# Fitting an antibody to the helical face of PhnG

A surface of polar, charged helices is awkward to bind. Its side chains are comfortable in water, acids sit close to bases, and only a few hydrophobic groups offer a foothold. The target here is PhnG, a protein of the phosphonate C-P lyase system from Flexistipes, possibly just one domain of it, and the binder is an antibody Fv.

Target sequence: MNRRDLNFVFQNSDKNQLNRLYEKISSEQKVIVIQEPTSQTIMLPMKDPVSGGTFYAGEVLVTTSTVEVSGSKGWAMVMDDNPELSLILSTIDGCFASGLYTDLIESLYISTLTKISDTREKINQMVNATKVNFDLM

Starting antibody: VH: QVQLQQPGAELVKPGASVKLSCKASGYTFSFPAQHWVKQRPGHGLEWIGEIYFRDEDPNYNEKIQKKATLTADKSSSTAFMQLSSLTSEDSAVYYCARWDHFSQIYVWGAGTTVTVSS VL: DILLTQSPAILSVSPGERVSFSCRASQSSKSVRHWYQQRTNGSPRLLIKYADALISGIPSRFSGSGSGTDFTLSINSVESEDIANYYCQQPKKLTITFGSGTKLEIK

Structure prediction before any mutation:
């Protein structure tokens, strides 16, 4: 499991499974909110394949949050105005950084990767281009 | 800020069924499960199960005899519990509860008192 | 599976006395214990989260402590409004487990 991909992968996870994991974490661990879920727009920088120069393809709305779980910070950036998902993912990220619930987190990660792989066989690569641009921010 | 509304009482005959409702109002996450808890008079709290509104995916307590069927209606934000083949041991207060992601506590309904009598 | 045992089943005290409620788990875990109050004909109300964190709006006379298998809820000066049943709780996996309960009575 690659922690830097956690935010992208888990945005595609089954929402009930995410919530079951979040409820378990939050009921057993103190979750300190450092930054409340906050919506903002970000610019999508892209390389022009012809000229090689950077241009901005547009703006996207994201929701970011930061929490602390057992001494480690967790962070999330999710698509659109989605404070619920942002808080859930930052909490899971913080737990993974603390070495808590890692088997449950990795199990959900792997099952979601399988789902993403199947979807990609049927859909183009534009989702991956968007994810890469988020990582540059 | 979420509030859970339950009817106060249901009187039913032995062998009958009853369908209890729990309506969520105020701000609600789309993700949280609605939990159900039974409390017989003079007894403690017993978790029955949970249901998710997104796909009506119930999860039941496997350590107790199944009496309940959980359903949900996302459009009305209402969860339902149907209790079947009622006996006097099913006379209890039935609570619903829901996780509030912002306050990180469970919010409880006032409970529905079910009385099974001849 | 974790079993939560509360003792005693009934506590009878005079107003102004200090009381303590015991909750013991059958297995040690990193999980913390929550404490609920339930007054007669009332729904459960969360008092303490994470073994020792007082919920906003709960009087400061309530406190929680403990770790491992042994957890304690305390009221440092009991008032008549504290007449209730008190339950400890621990989530287990994706389920909810409650303790057996302790009834507080005022003499």
């Amino acid at each position: 499991m690659n922690r830097r991909d956690l935010n992208f992968v888990f945005q595609n996870s089954d929402k009930n499974q995410l919530n079951r994991l979040y409820e378990k974490i939050s009921s057993e661990q103190k979750v300190i909110v450092i930054q409340e879920p906050t919506s903002q727009t970000i610019m999508l920088p892209m390389k022009d394949p012809v000229s090689g120069g950077t241009f901005y393809a547009g703006e996207v709305l994201v929701t970011t949050s930061t929490v602390e779980v057992s001494g480690s910070k967790g962070w999330a950036m999710v698509m659109d105005d989605n404070p619920e998902l942002s808080l859930i993912l930052s909490t899971i990220d913080g737990c993974f950084a603390s070495g808590l619930y890692t088997d449950l987190i990795e199990s959900l990660y792997i099952s979601t990767l399988t789902k993403i792989s199947d979807t990609r066989e049927k859909i183009n690569q534009m989702v991956n281009a968007t994810k890469v641009n988020f990582d540059l921010m | 800020q979420v509030q859970l509304q339950q009817p106060g009482a249901e009187l039913v005959k032995p062998g009958a069924s009853v369908k209890l409702s729990c309506k969520a109002s105020g701000y609600t996450f789309s993700f949280p499960a609605q939990h159900w808890v039974k409390q017989r008079p003079g007894h403690g709290l017993e978790w029955i199960g949970e249901i998710y509104f997104r796909d009506e995916d119930p999860n039941y307590n496997e350590k107790i005899q199944k009496k309940a069927t959980l359903t949900a209606d996302k459009s009305s934000s209402t969860a339902f519990m149907q209790l079947s083949s009622l006996t006097s041991e099913d006379s209890a207060v039935y609570y619903c509860a829901r996780w509030d992601h912002f306050s990180q506590i469970y919010v409880w309904g006032a409970g529905t008192t079910v009385t099974v009598s001849s | 599976d974790i079993l939560l045992t509360q003792s005693p089943a009934i506590l009878s005290v005079s107003p102004g006395e200090r009381v303590s409620f015991s909750c013991r788990a059958s297995q040690s875990s990193k999980s913390v214990r929550h404490w609920y109050q339930q007054r007669t004909n009332g729904s459960p109300r969360l008092l303490i989260k994470y073994a020792d964190a007082l919920i906003s709006g709960i009087p400061s006379r309530f406190s929680g402590s403990g770790s491992g298998t042994d957890f304690t809820l305390s009221i440092n000066s009991v008032e008549s409004e504290d007449i209730a049943n008190y339950y400890c709780q621990q989530p287990k996996k994706l389920t909810i487990t409650f303790g057996s309960g302790t009834k507080l009575e005022i003499k």

All structures and binding outcomes here are computed, not measured. Numbering runs sequentially along each chain rather than following an antibody scheme. Each mutant is compared with the parent, the best design up to that point.

## 1. Heavy-chain 57 and 101, light-chain 31

The first mutant changes heavy-chain Asp57 to Glu (CDR-H2), heavy-chain His101 to Ile (CDR-H3) and light-chain Ser31 to Glu (CDR-L1). The starting antibody has no reliable pose, so the old contacts are unknown.

These substitutions leave the antibody a much stronger predicted binder, and it becomes the parent. Ile101 packs against target Tyr22, Glu84 and Leu87, whereas Glu57 finds no steady partner and Glu31 sits near the like-charged target Glu28. A hydrophobic anchor between the helices is the most plausible gain, though it is not tested alone.

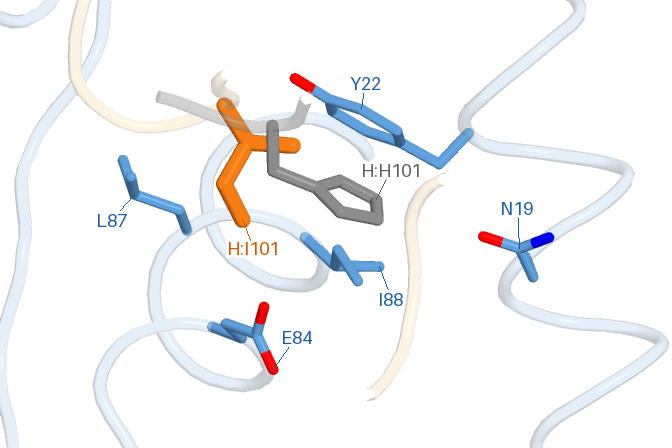
Heavy-chain His101 to Ile is shown with target Asn19, Tyr22, Glu84, Leu87 and Ile88, the old side chain in gray, the new in orange and the target's residues in blue. Throughout, dashed lines are the polar contacts of just the one model drawn; the discussion ignores those that don't recur across predictions.

## 2. Heavy-chain 31 and 52, light-chain 30

Heavy-chain Phe31 goes to Tyr, heavy-chain Tyr52 to Phe and light-chain Lys30 to Leu. Phe31 rests on target Asn19, Glu84 and Ile88. Tyr52 contacts target Asn19 and hydrogen-bonds to Glu23, while the lysine only grazes target Glu28.

This mutant is predicted to lose much of its affinity, and no dependable pose remains. Removing the Tyr52 hydroxyl may hurt, as may adding one at position 31, beside a hydrophobic surface.

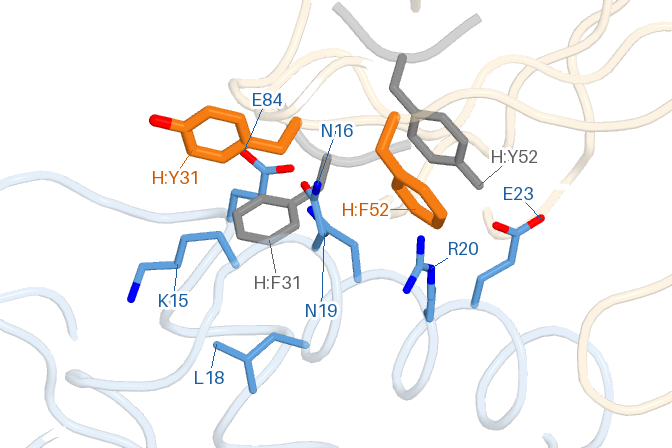
Heavy-chain Phe31 to Tyr and Tyr52 to Phe appear with target Asn19, Glu23 and Glu84.

## 3. Heavy-chain 31 and 52

From the same parent, heavy-chain Phe31 goes to Asp and Tyr52 to Trp, replacing the rings that touch target Asn19, Glu23, Glu84 and Ile88.

Swap these in and the antibody ends up a stronger predicted binder, so both are kept. Trp52 spreads over target Asn16, Asn19 and Arg20, and Asp31 only brushes the two asparagines. Heavy-chain Phe29 now packs against target Glu84 and hydrogen-bonds to it through its backbone. The old hydrogen bond from Tyr52 is evidently dispensable, perhaps because the broader indole and the new Phe29 contacts compensate.

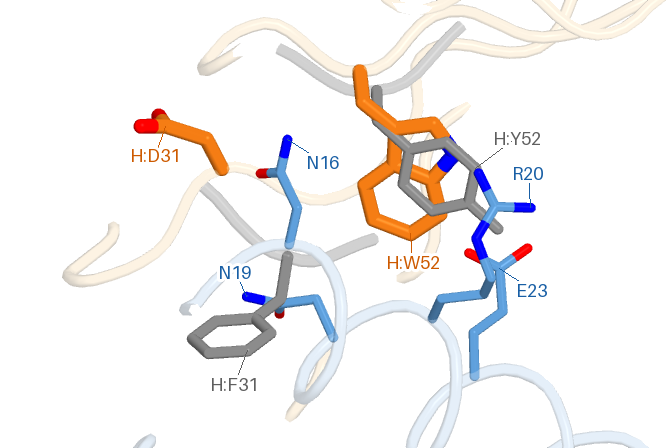
Heavy-chain Tyr52 to Trp and Phe31 to Asp are drawn with target Asn16, Asn19, Arg20 and Glu23, the old binder laid onto the new pose.

## 4. Heavy-chain 52 and 101

Heavy-chain Trp52 goes to Asn and Ile101 to Tyr. Trp52 covers target Asn16, Asn19 and Arg20. Ile101 nestles against target Tyr22, Glu84 and Ile88, with a backbone hydrogen bond to Tyr22.

The pair sharply reduces predicted affinity, and the model cannot place the antibody with confidence. Asn offers far less surface than Trp, and Tyr may not fit where a compact aliphatic side chain does. Either could be responsible.

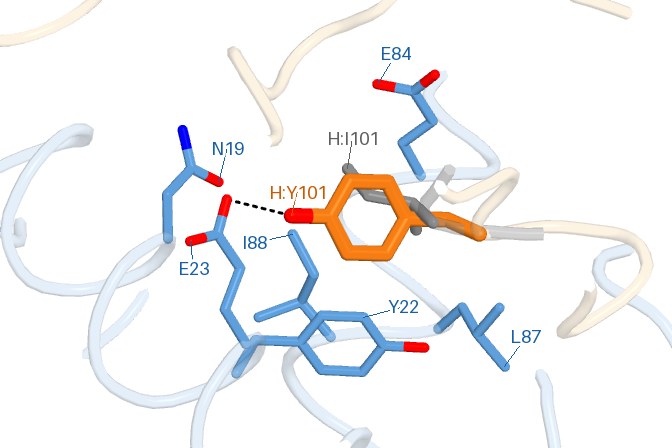
Heavy-chain Ile101 to Tyr is shown among target Tyr22, Glu84, Leu87 and Ile88.

## 5. Light-chain 32, 91 and 92

Light-chain Val32 goes to Thr and, in CDR-L3, Pro91 to Thr and Lys92 to Phe. Val32 rests on target Glu28 and Pro91 on target Ser27, while Lys92 just reaches Glu28.

The changes leave a far weaker predicted binder. All three new residues merely skim the target. Heavy-chain Phe102 loses target Leu87 and heavy-chain Tyr106 loses its packing on Glu23, although heavy-chain Trp52 gains Glu23 and Asp55 pairs with target Arg20. The fit seems to loosen in this parent, with no single residue clearly responsible.

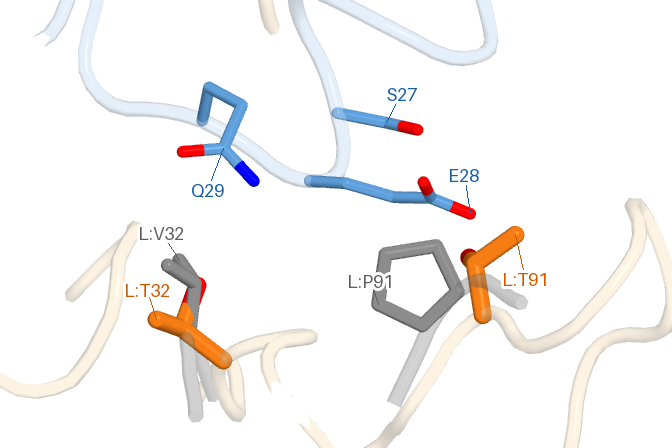
Light-chain Val32 to Thr and Pro91 to Thr appear beside target Ser27, Glu28 and Gln29.

## 6. Heavy-chain 30, light-chain 32 and 91

Light-chain Val32 to Thr and Pro91 to Thr, facing target Glu28 and Ser27, now accompany heavy-chain Ser30 to Thr. The serine hydrogen-bonds to target Asn19 and Glu84.

The mutant is expected to lose affinity heavily. Thr30 keeps both side-chain bonds and Thr91 still touches Ser27, but Thr32 makes only glancing contact. Heavy-chain Trp52 slips off target Asn16, and heavy-chain Gln104 off Ser26. These modest changes do not fully explain the drop.

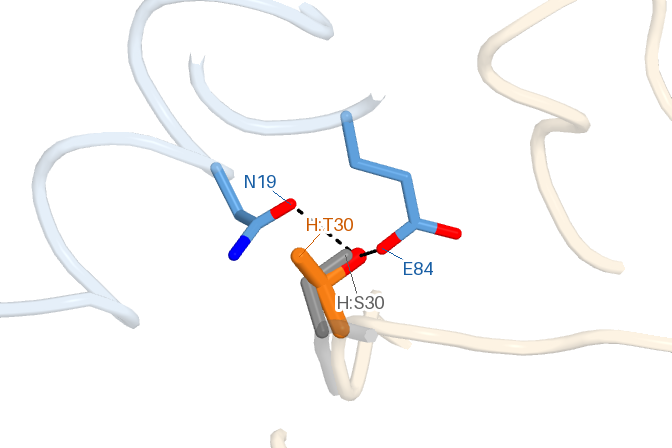
Heavy-chain Ser30 to Thr is shown with target Asn19 and Glu84.

## 7. Heavy-chain 54, 55 and 106

Heavy-chain Arg54 goes to Thr, Asp55 to Asn and Tyr106 to Asn. Arg54 lies along target Lys15 and Asn16, Asp55 hydrogen-bonds to Asn16, and Tyr106 both packs against and hydrogen-bonds to target Glu23.

With these swapped in, the antibody ends up a much weaker predicted binder, without a settled pose. Shortening two long side chains probably strips contact from two places along the same helix.

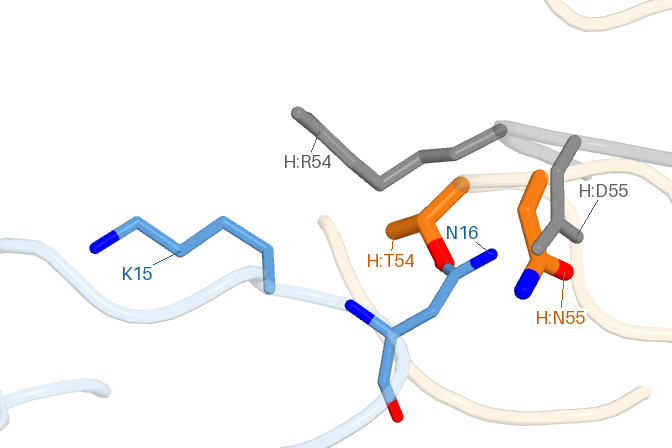
Heavy-chain Arg54 to Thr and Asp55 to Asn are drawn with target Lys15 and Asn16, the mutant laid onto the parent's pose.

## 8. Heavy-chain 27 and 30, light-chain 32

Heavy-chain Tyr27 and Ser30 each go to Ala, and light-chain Val32 to Leu. Tyr27 has no steady target contact, Ser30 bonds to target Asn19 and Glu84, and Val32 touches target Glu28.

The substitutions greatly reduce predicted affinity and leave the pose uncertain. Ala30 lacks the hydroxyl for those hydrogen bonds, and Tyr27 may support the shape of CDR-H1 from within.

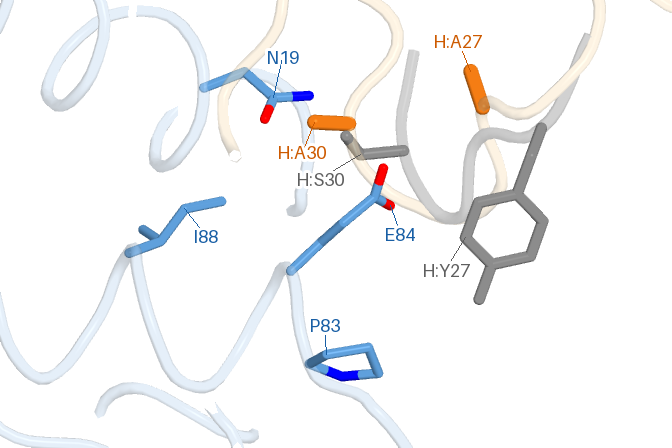
Heavy-chain Ser30 to Ala and Tyr27 to Ala appear with target Asn19, Pro83, Glu84 and Ile88.

## 9. Heavy-chain 102, light-chain 32 and 53

Heavy-chain Phe102 goes to Leu, light-chain Val32 to Thr and light-chain Ala53 to Ile (CDR-L2). Phe102 covers target Pro83, Glu84 and Leu87, Val32 touches target Glu28, and Ala53 has no regular partner.

This set leaves the antibody a stronger predicted binder and is carried forward. Leu102 retains Pro83 and Glu84, Thr32 touches target Glu28 and Gln29, and Ile53 reaches target Lys30. Heavy-chain Phe29 gains target Ile88 and heavy-chain Arg54 forms a salt bridge with target Asp14, while a few earlier contacts lapse. A wider grip on the target loop may explain the gain. Thr32 also appears in two much weaker mutants, so its value seems to depend on its company.

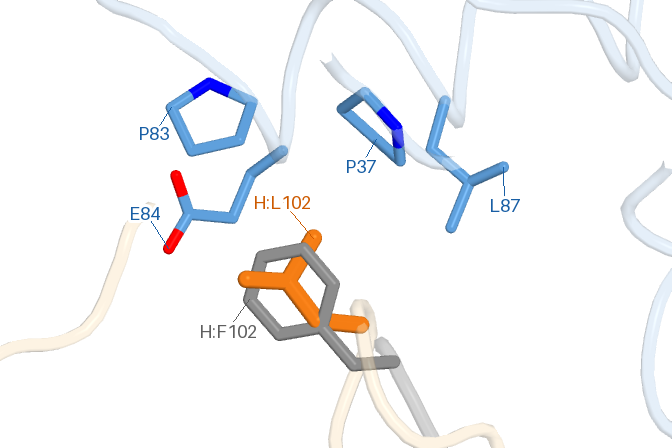
Heavy-chain Phe102 to Leu is shown with target Pro37, Pro83, Glu84 and Leu87.

## 10. Light-chain 91, 92 and 96

Light-chain Pro91 goes to Thr, Lys92 to Phe and Ile96 to Tyr. Pro91 rests on target Ser27, Lys92 grazes Ser27 and Glu28, and Ile96 makes no steady contact.

The mutant is predicted to keep about the affinity of the parent, which stays in place. Thr91 hydrogen-bonds to the backbone of Ser27, Tyr96 also bonds to that serine, and Phe92 packs against Glu28. The new bonds may only repay the cost of taking polar groups out of water.

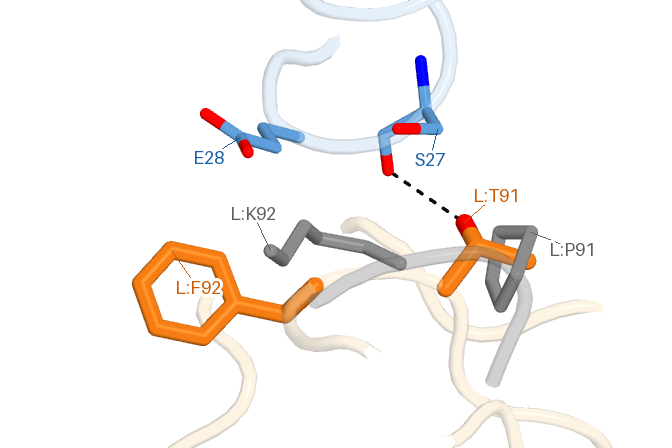
Light-chain Pro91 to Thr and Lys92 to Phe appear with target Ser27 and Glu28.

## 11. Heavy-chain 33, light-chain 32 and 91

Heavy-chain Ala33 goes to Glu, light-chain Thr32 to Phe and light-chain Pro91 to Lys. Ala33 just reaches target Glu23, Thr32 lies on target Glu28 and Gln29, and Pro91 on Ser27.

Make these swaps and the antibody ends up a far weaker predicted binder. Lys91 forms a salt bridge with Glu23 and Phe32 extends to target Lys30, but Glu33 puts a second acid beside Glu23. Heavy-chain His35 and Trp99 lose their hold on that glutamate, and heavy-chain Asp100 nears target Glu84. Repulsion and crowding probably outweigh the new ion pair.

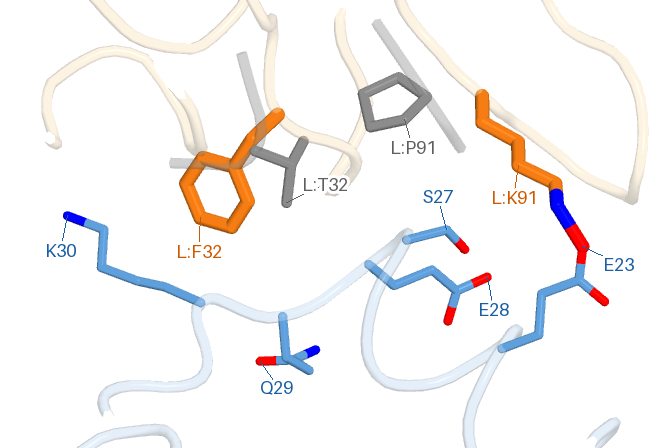
Light-chain Thr32 to Phe and Pro91 to Lys are shown with target Glu23, Ser27, Glu28 and Lys30.

## 12. Light-chain 52 and 91

Light-chain Asp52 goes to Gln and Pro91 to Leu. Asp52 forms a salt bridge with target Lys30, and Pro91 touches target Ser27.

The pair reduces predicted affinity substantially. Leu91 keeps the Ser27 contact, but neutral Gln52 hardly meets Lys30. The lost charge pair is the likelier cause.

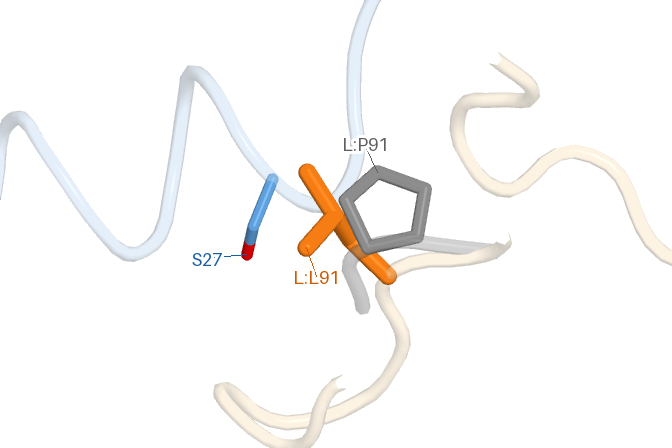
Light-chain Pro91 to Leu is drawn beside target Ser27.

## 13. Light-chain 32, 50 and 52

Light-chain Thr32 goes to Leu, Tyr50 to Asp and Asp52 to Pro. Thr32 touches target Glu28 and Gln29, and Asp52 pairs with target Lys30. Tyr50 lies across target Ser26, Lys30 and Val31 and hydrogen-bonds to the Ser26 backbone.

These substitutions leave a much weaker predicted binder in a shifted pose. Leu32 and Pro52 have no steady contact, and Asp50 touches only Lys30. The light chain appears to lose most of its hold on this loop.

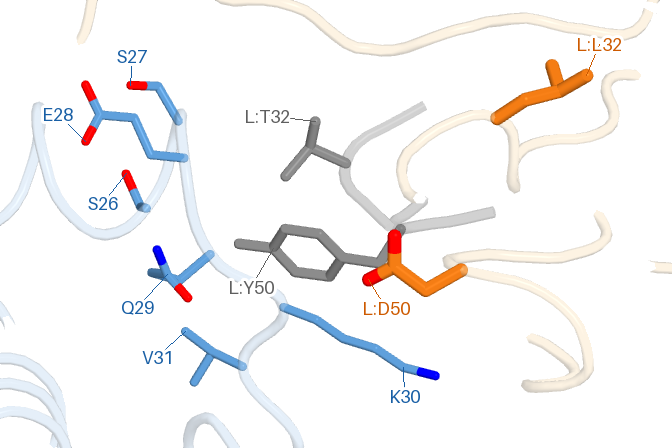
Light-chain Tyr50 to Asp and Thr32 to Leu appear with target Ser26 through Val31.

## 14. Heavy-chain 33, light-chain 50

Heavy-chain Ala33, at the edge of target Glu23, goes to Met. Light-chain Tyr50, spanning target Ser26, Lys30 and Val31, goes to Leu.

The mutant is expected to lose a great deal of affinity. Met33 adds no real contact, and Leu50 touches target Gln29 and Lys30 but cannot bond to Ser26. Heavy-chain Trp52 also leaves Glu23. Hydrophobic bulk alone seems a poor stand-in for the tyrosine, though Met33 may contribute.

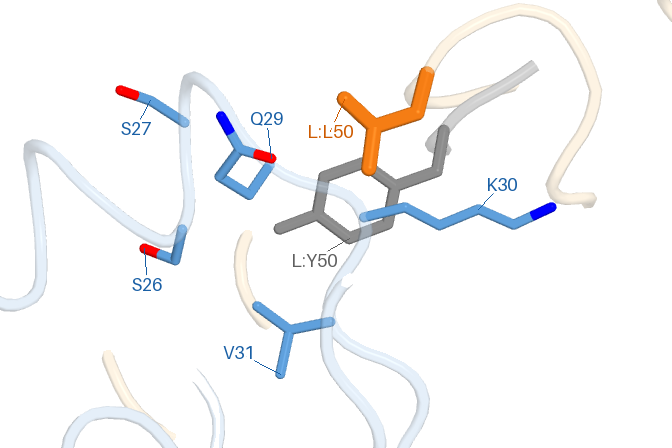
Light-chain Tyr50 to Leu is shown with target Ser26, Gln29, Lys30 and Val31.

## 15. Heavy-chain 32, light-chain 50 and 92

Heavy-chain Pro32 goes to Arg, light-chain Tyr50 to Val and light-chain Lys92 to Gln. Pro32 skims target Asn19 and Glu23, and Lys92 skims target Ser27 and Glu28. Tyr50 holds target Ser26, Lys30 and Val31.

Swap in all three and the antibody ends up far weaker in prediction, with no trustworthy pose. Valine has neither the reach nor the hydroxyl of tyrosine, and losing the proline may also reshape CDR-H1.

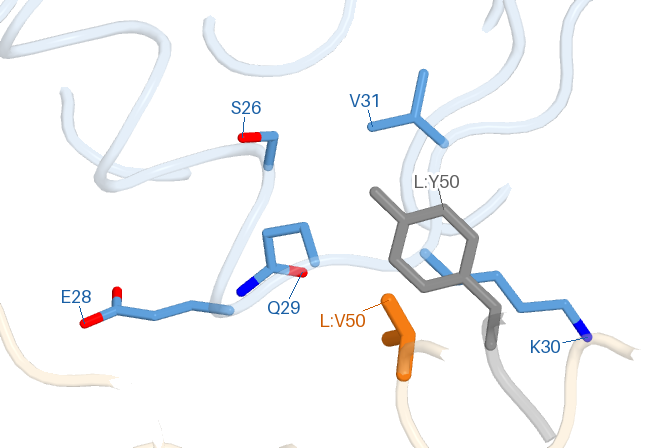
Light-chain Tyr50 to Val is drawn with target Ser26, Lys30 and Val31.

## 16. Heavy-chain 54, light-chain 55, 91 and 92

Heavy-chain Arg54 goes to Glu, alongside light-chain Ile55 to Val, Pro91 to Thr and Lys92 to Phe. Arg54 pairs with target Asp14 and touches Asn16, and Ile55 has no steady contact. Pro91 rests on target Ser27, and Lys92 grazes Ser27 and Glu28.

The substitutions enhance predicted affinity and are kept. Thr91 hydrogen-bonds to Ser27 with backbone groups on both sides involved, Phe92 packs against Glu28, and light-chain Tyr50 gains a backbone bond to target Lys30. Val55 stays out of contact. Glu54 keeps Asn16 but faces Asp14 with like charge, so the contacts do not explain any benefit there. Near target Glu23, heavy-chain His35 loses its hydrogen bond while heavy-chain Glu50 withdraws a repelling charge. Thr91 and Phe92 bring no gain in mutants 5 and 10, so the credit belongs to the combination.

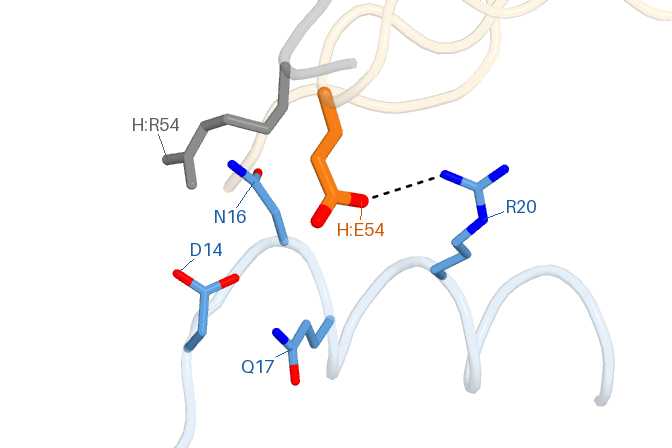
Heavy-chain Arg54 to Glu appears with target Asp14, Asn16, Gln17 and Arg20.

## The resulting design and what PhnG asks of it

Mutant 16 is the best design overall, combining the substitutions of mutants 1, 3, 9 and 16. It has a confidently modelled interface and is predicted to bind far more strongly than the starting antibody.

Final antibody: VH: QVQLQQPGAELVKPGASVKLSCKASGYTFSDPAQHWVKQRPGHGLEWIGEIWFEDEEPNYNEKIQKKATLTADKSSSTAFMQLSSLTSEDSAVYYCARWDILSQIYVWGAGTTVTVSS VL: DILLTQSPAILSVSPGERVSFSCRASQSSKETRHWYQQRTNGSPRLLIKYADILVSGIPSRFSGSGSGTDFTLSINSVESEDIANYYCQQTFKLTITFGSGTKLEIK

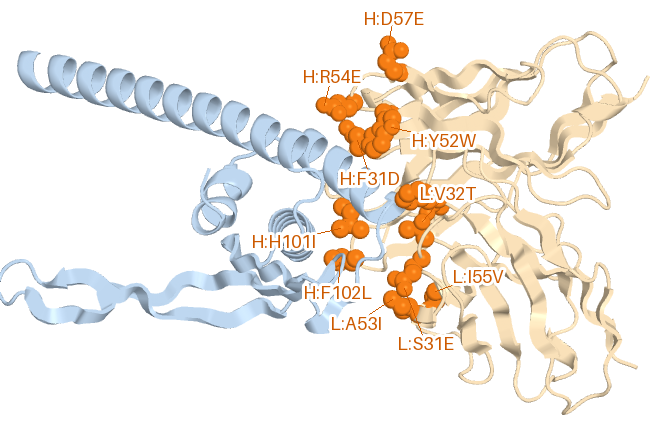
The whole final complex shows the target in pale blue and the binder in pale orange, with side chains that differ from the start as orange spheres.

The predictions favor hydrophobic packing across the two helices, with heavy-chain Phe29, Ile101 and Leu102 covering target Tyr22, Pro83, Glu84, Leu85 and Ile88. Along the more polar helix, they favor a small hydroxyl at heavy-chain 30 for target Asn19, broad aromatics at heavy-chain 52 and 99 over target Arg20 to Ser26, and an acid at heavy-chain 55 for Arg20.

At the loop beyond, they favor surrounding target Lys30 with light-chain Glu31 and Asp52 for its charge, and light-chain Tyr50 and Ile53 for its aliphatic stem. Tyr50 also bonds to the target backbone. Light-chain Thr32, Thr91 and Phe92 suit target Ser27 and Glu28, but only in the right setting.

The predictions argue against replacing light-chain Tyr50, removing the charge of light-chain Asp52, shrinking heavy-chain Trp52, or placing an acid or extra bulk at heavy-chain 33 beside target Glu23. Every mutant carries several substitutions, so each of these preferences is an inference from combinations.